Scientist: This site on tRNA (guanine-N(1)-)-methyltransferase mixes acidic and basic side chains with small nonpolar ones. How can a minibinder bury that surface while satisfying its charges?

The target: MKIDFLTLFPEMFEGVLGSSILQKAQEKDAVQFQVVNFREYSDNKHNTVDDYPYGGGAGMVLKPQPVFDAVEDLTSKAAAAPRIILVCPQGERFTQKKAEQLAKEEHLLFICGHYEGYDERIREHLVTDEISIGDFVLTGGELPAMMIADSVVRLLPGVLGKEASHIEDSFSTGLLEHPHYTRPADYKGLKVPETLLSGNHAKIEEWRNKESIRRTYLRRPDLLKDHPLTEQQRKWISEWEKE

The starting binder: MTREEVERRIAMYKEVAASLADYVIQMALKGDYESEESTKRNARRVARILVGLEEQRVEVLKEEAEEAERQ

Colleague: It lays two helices against the site. The structures and outcomes here are all computed, and none has been checked by experiment.

Scientist: Take the swap M12I. In the binder's first helix, Met12 rests against the target's Ala78, Ala80 and Ala81.

Colleague: Predicted affinity decreases, and the mutant has no reliable pose. A shorter, branched side chain may fit that alanine-rich loop less well than flexible methionine.

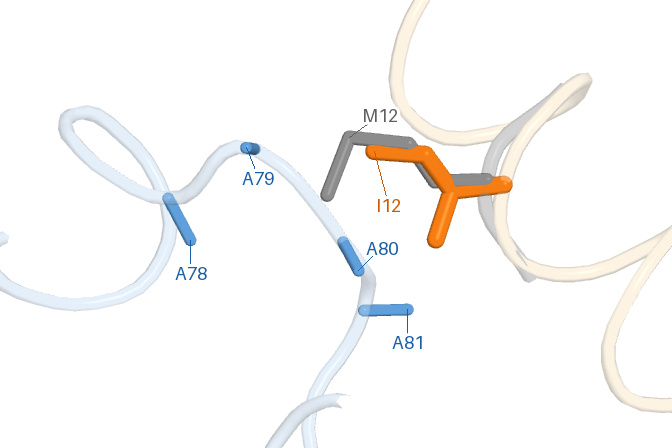
M12I laid onto the earlier pose near target Ala78 to Ala81, with the old side chain gray, the new one orange and target residues blue. The close-ups each come from a single predicted structure, whose polar contacts are dashed; a bond that most other predictions lack is treated as absent in the text.

Scientist: And E5Q? Glu5, in the same helix, grazes the target's Ser76.

Colleague: Predicted affinity rises sharply, making this the running best. Gln5 brushes target Glu72, while binder Arg8 trades its backbone hydrogen bonds for a salt bridge to that glutamate. Removing a nearby negative charge probably favors the pairing.

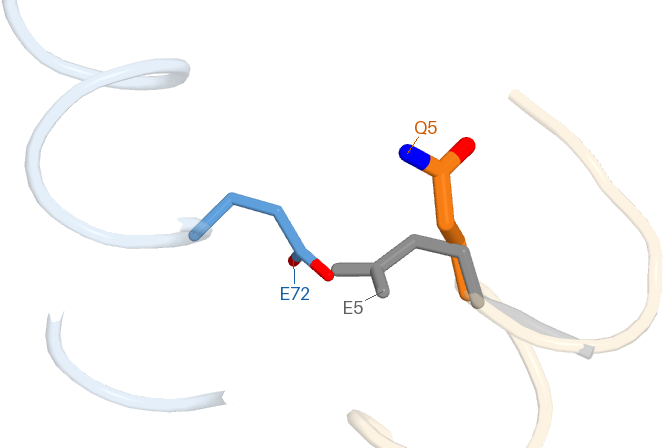
E5Q beside target Glu72, with the old binder laid onto the new pose.

Scientist: What about T39N in the second helix, where Thr39 hydrogen-bonds to target Gln101?

Colleague: Predicted affinity holds level, so threonine stays. Asparagine makes the same bond, which may explain the tie.

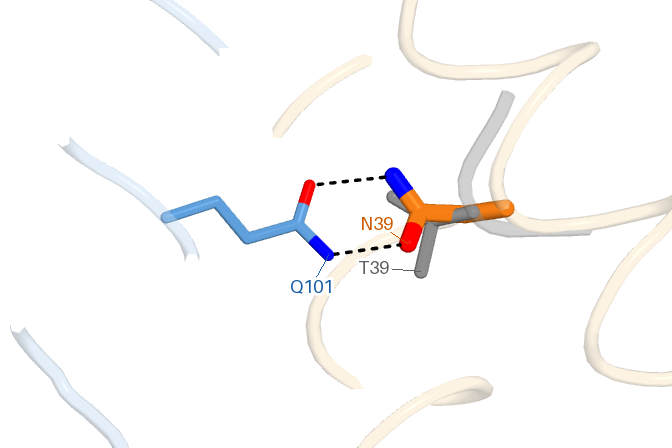
T39N beside target Gln101.

Scientist: Now S19N, L20A, E34Y and I49L together. Ser19 hydrogen-bonds to the target's Glu105, Leu20 skims its Arg83 and Gln101, Glu34 skims its Arg93 and Lys97, and Ile49 sits against its His125.

Colleague: The mutant scores far below the running best in predicted affinity. With no dependable pose, the loss can't be traced to any one swap.

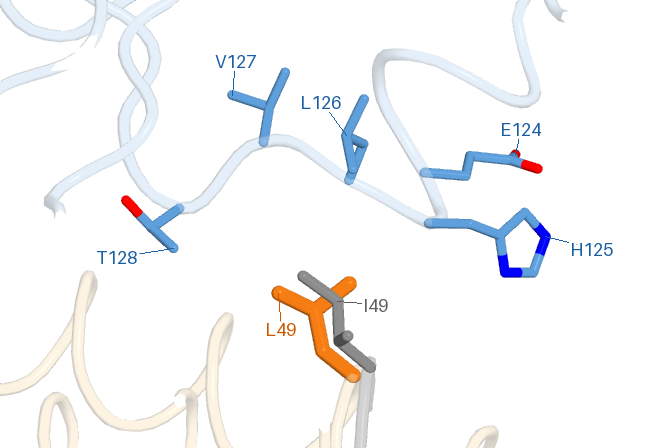
I49L near target Glu124 to Thr128.

Scientist: How about Y13S, S19R and E34N? Tyr13 hydrogen-bonds to the target's Leu126 backbone and lies against its Thr128; Ser19 and Glu34 start as before.

Colleague: Predicted affinity falls steeply, again without a trustworthy pose. Serine lacks tyrosine's reach, a plausible cause, though the other swaps could contribute.

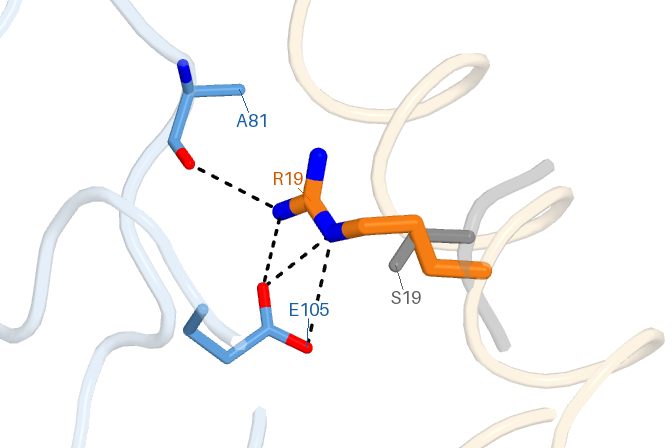
S19R near target Ala81 and Glu105.

Scientist: Consider R9E, M12F and Y23R. Arg9 lightly touches target Phe68, Glu72, His125 and Leu126. Met12 now nestles against target Thr75, Ala81 and Pro82, and Tyr23 against target Gln101 and Lys104.

Colleague: There is a large decrease in predicted affinity, and no convincing pose emerges. Glu9 might repel the target's Glu72, or a rigid ring might crowd methionine's niche.

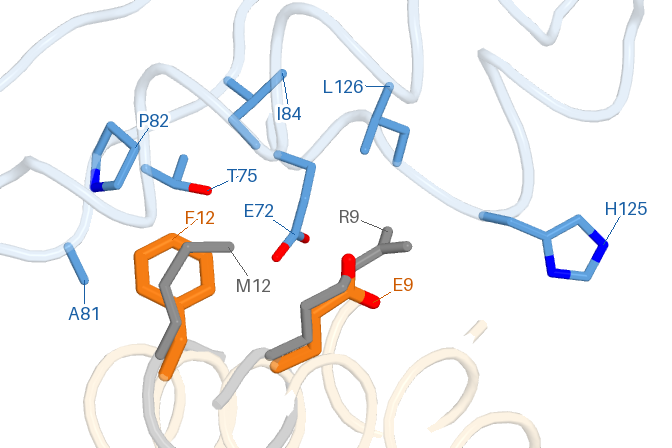
M12F and R9E laid onto the earlier pose, near target Glu72, Thr75, Ala81 and Pro82.

Scientist: And Y23K, K30D, G52W and E63R? Tyr23 starts as before, Lys30 sits near the target's like-charged Lys104, and Gly52 and Glu63 make no lasting contact.

Colleague: Predicted affinity increases, and all four enter the running best. Lys23 forms a salt bridge with target Glu105, despite nearby target Arg83, and Trp52 leans on target His125. Asp30 and Arg63 stay clear of the target, while binder Ser19 and Thr39 lose their hydrogen bonds. Charge pairing, relieved repulsion and added packing could each help.

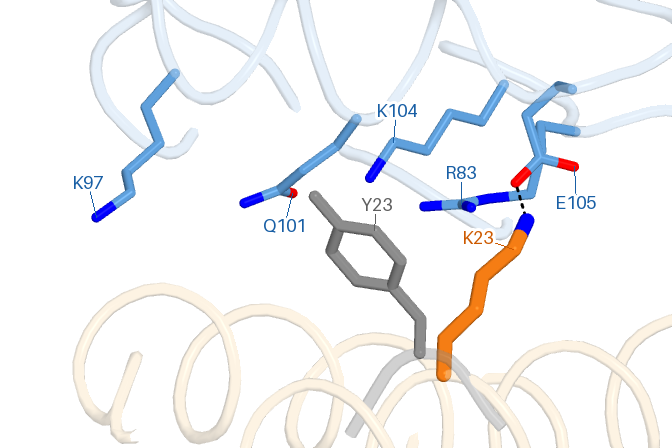
Y23K near target Arg83, Gln101, Lys104 and Glu105.

Scientist: Next, R8Y, E15F and L20F. Arg8 pairs with target Glu72 and touches target Ser76, Glu15 hydrogen-bonds to the target's Ala81 backbone, and Leu20 grazes its Arg83.

Colleague: Predicted affinity falls a long way. All three rings find packing, and Tyr8 bonds to the target's Thr75 backbone, but the Glu72 salt bridge and Ala81 hydrogen bond vanish. Aromatic bulk seems a poor substitute for those polar contacts.

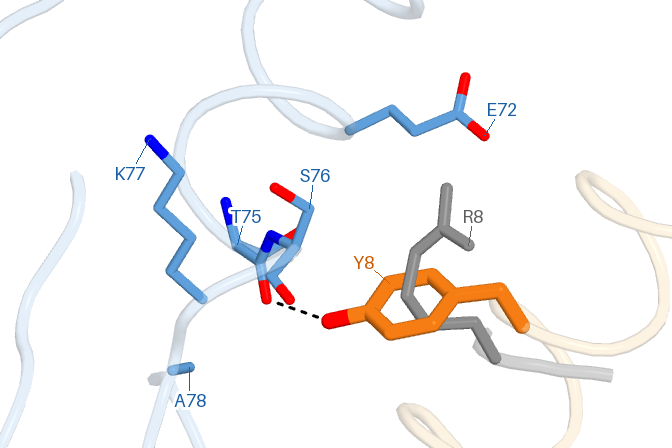
R8Y near target Glu72, Thr75 and Ser76.

Scientist: What does T39N do here, with Thr39 now only brushing target Gln101?

Colleague: Predicted affinity is essentially unchanged, and the swap isn't kept. Asn39 just skims target Arg83 and Gln101, probably too lightly to matter.

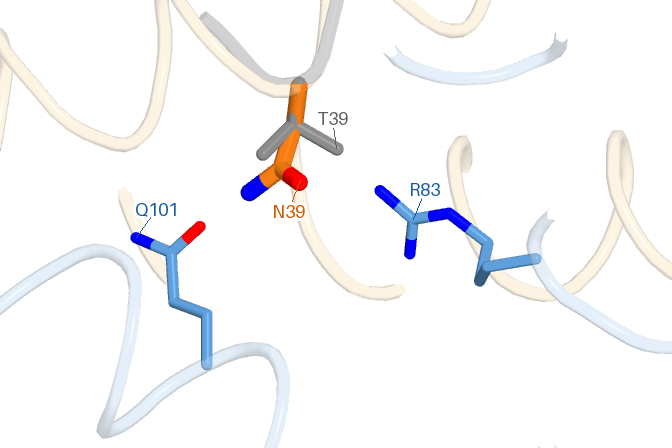
T39N near target Arg83 and Gln101.

Scientist: And A17G? Ala17, in the first helix, has no consistent target contact.

Colleague: The prediction hardly moves, so alanine remains. Glycine makes no contact either, and its usual cost to helix stability isn't evident.

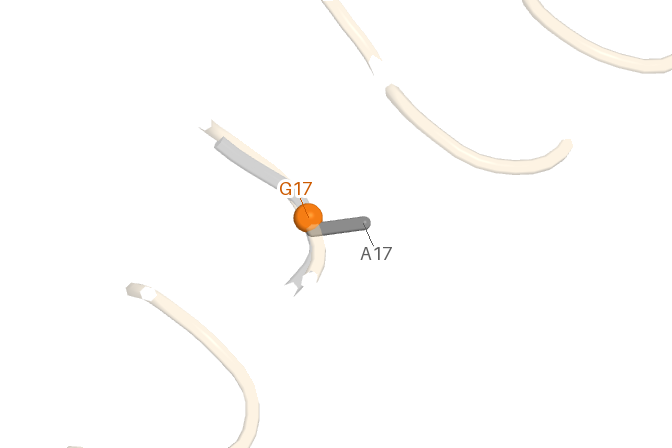
A17G, with no target residue close enough to draw.

Scientist: Take E15R, K23I and N42D. Glu15 bonds to the target's Ala81 backbone, Lys23 pairs with its Glu105, and Asn42 hydrogen-bonds to its Asp129.

Colleague: In predicted affinity, this lands far below the running best. Arg15 and Ile23 offer only packing, and Asp42 faces the target's Glu92, Asp129 and Glu130. Repulsion there likely compounds the lost polar bonds.

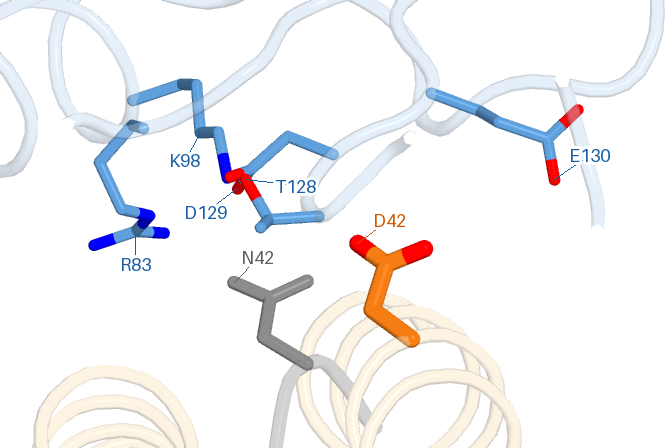
N42D near target Lys98, Asp129 and Glu130.

Scientist: What of R8Q, K23Q, R41M and I49R? Arg8, Lys23 and Arg41 form salt bridges with target Glu72, Glu105 and Glu92, respectively. Ile49 lies against target His125 and Leu126.

Colleague: Predicted affinity decreases greatly. Gln23 still hydrogen-bonds to Glu105, and Arg49 adds bonds to the target backbone around His125, but those salt bridges are gone. Their loss may outweigh the new bonds.

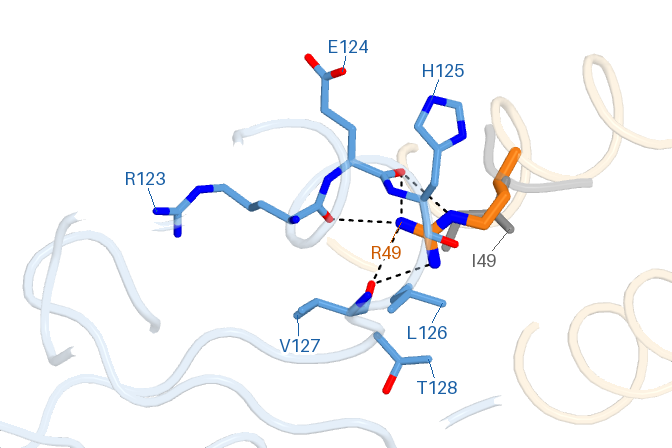
I49R near target Arg123 to Thr128.

Scientist: Then Q5Y, Y13E and E15G? Gln5 rests on target Glu72, while Tyr13 and Glu15 bond to the target backbone at Leu126 and Ala81.

Colleague: A steep fall in predicted affinity follows. Tyr5 still touches Glu72, but binder Arg8 loses its salt bridge there. Glu13 scarcely reaches target Thr128, and Gly15 loses contact. Several anchors slipping together probably accounts for it.

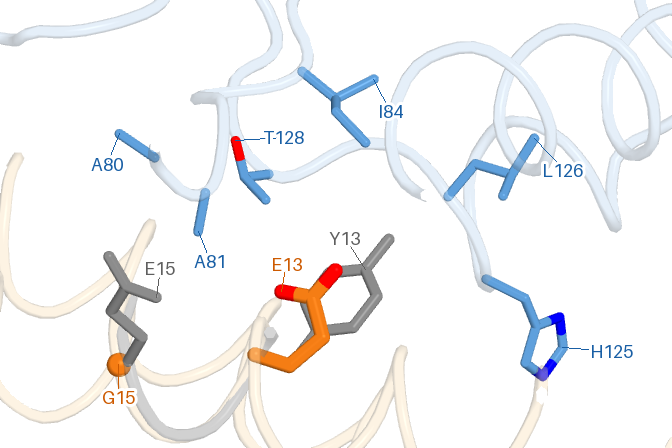
Y13E and E15G near target Ala81, Leu126 and Thr128.

Scientist: And K14Q? Lys14 has no stable target contact.

Colleague: Predicted affinity stays about even, and lysine is retained. Gln14 doesn't engage the target either, so the charge here seems unimportant.

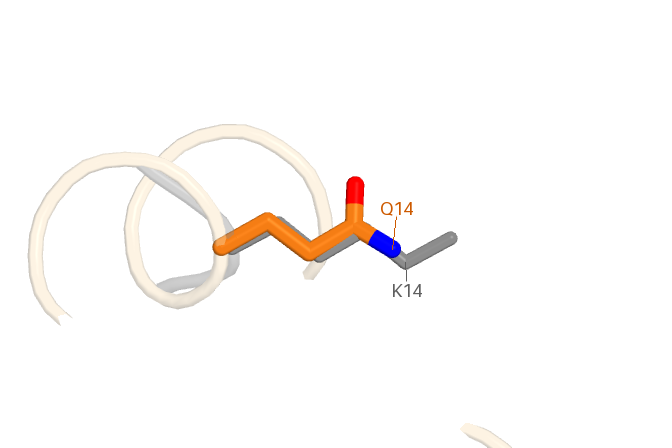
K14Q, with no target residue near enough to draw.

Scientist: How about M27A, Y33R and T39N? Met27 lies against target Gln101, Thr39 grazes it, and Tyr33 makes no regular contact.

Colleague: The mutant scores above the running best in predicted affinity, and all three are kept. Asn39 hydrogen-bonds to Gln101, while Ala27 and Arg33 stay off the target. Binder Glu34 gains a hydrogen bond to target Thr95 and, with binder Asp32, settles against target Lys97. Since T39N alone changed little, trimming Met27 might let this region reseat, but no mutant isolates that.

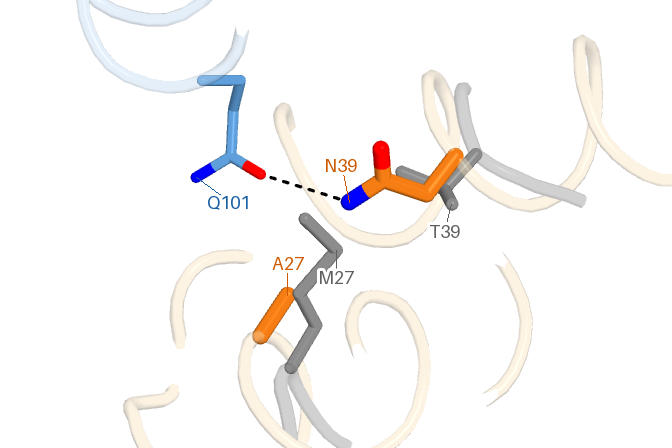
T39N and M27A beside target Gln101.

Scientist: Which design comes out best overall?

Colleague: That last mutant, whose predicted affinity is far above the start's, with a confidently modelled interface. It carries E5Q, Y23K, M27A, K30D, Y33R, T39N, G52W and E63R.

Its sequence: MTREQVERRIAMYKEVAASLADKVIQAALDGDRESEESNKRNARRVARILVWLEEQRVEVLKREAEEAERQ

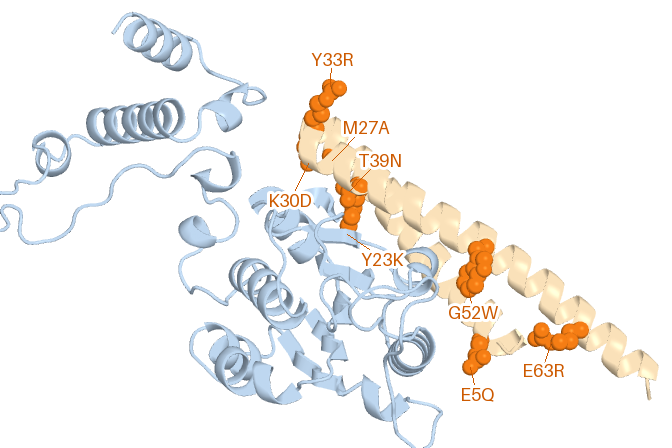
The final complex, with the target pale blue, the binder pale orange and side chains that differ from the start as orange spheres.

Scientist: So what does this target want?

Colleague: Along the binder's first helix, the predictions favor neutral Gln5 and positive Arg8 by target Glu72, flexible Met12 against target Thr75, Ala81 and Pro82, and Lys23 opposite target Glu105. Tyr13 and Glu15 supply hydrogen bonds to the target backbone.

On the second helix, they favor neutral, polar Asn39 and Asn42 facing target Gln101 and Asp129, Arg45 paired with target Glu130, and nonpolar Val46, Ile49 and Trp52 covering the target's His125 to Thr128 stretch.

They argue against isoleucine at binder position 12, acids facing the target's acidic groups, and giving up salt bridges or backbone bonds for packing alone. Only the preferences for Gln5 and Met12 rest on single swaps; the others are inferred from grouped swaps and modelled contacts.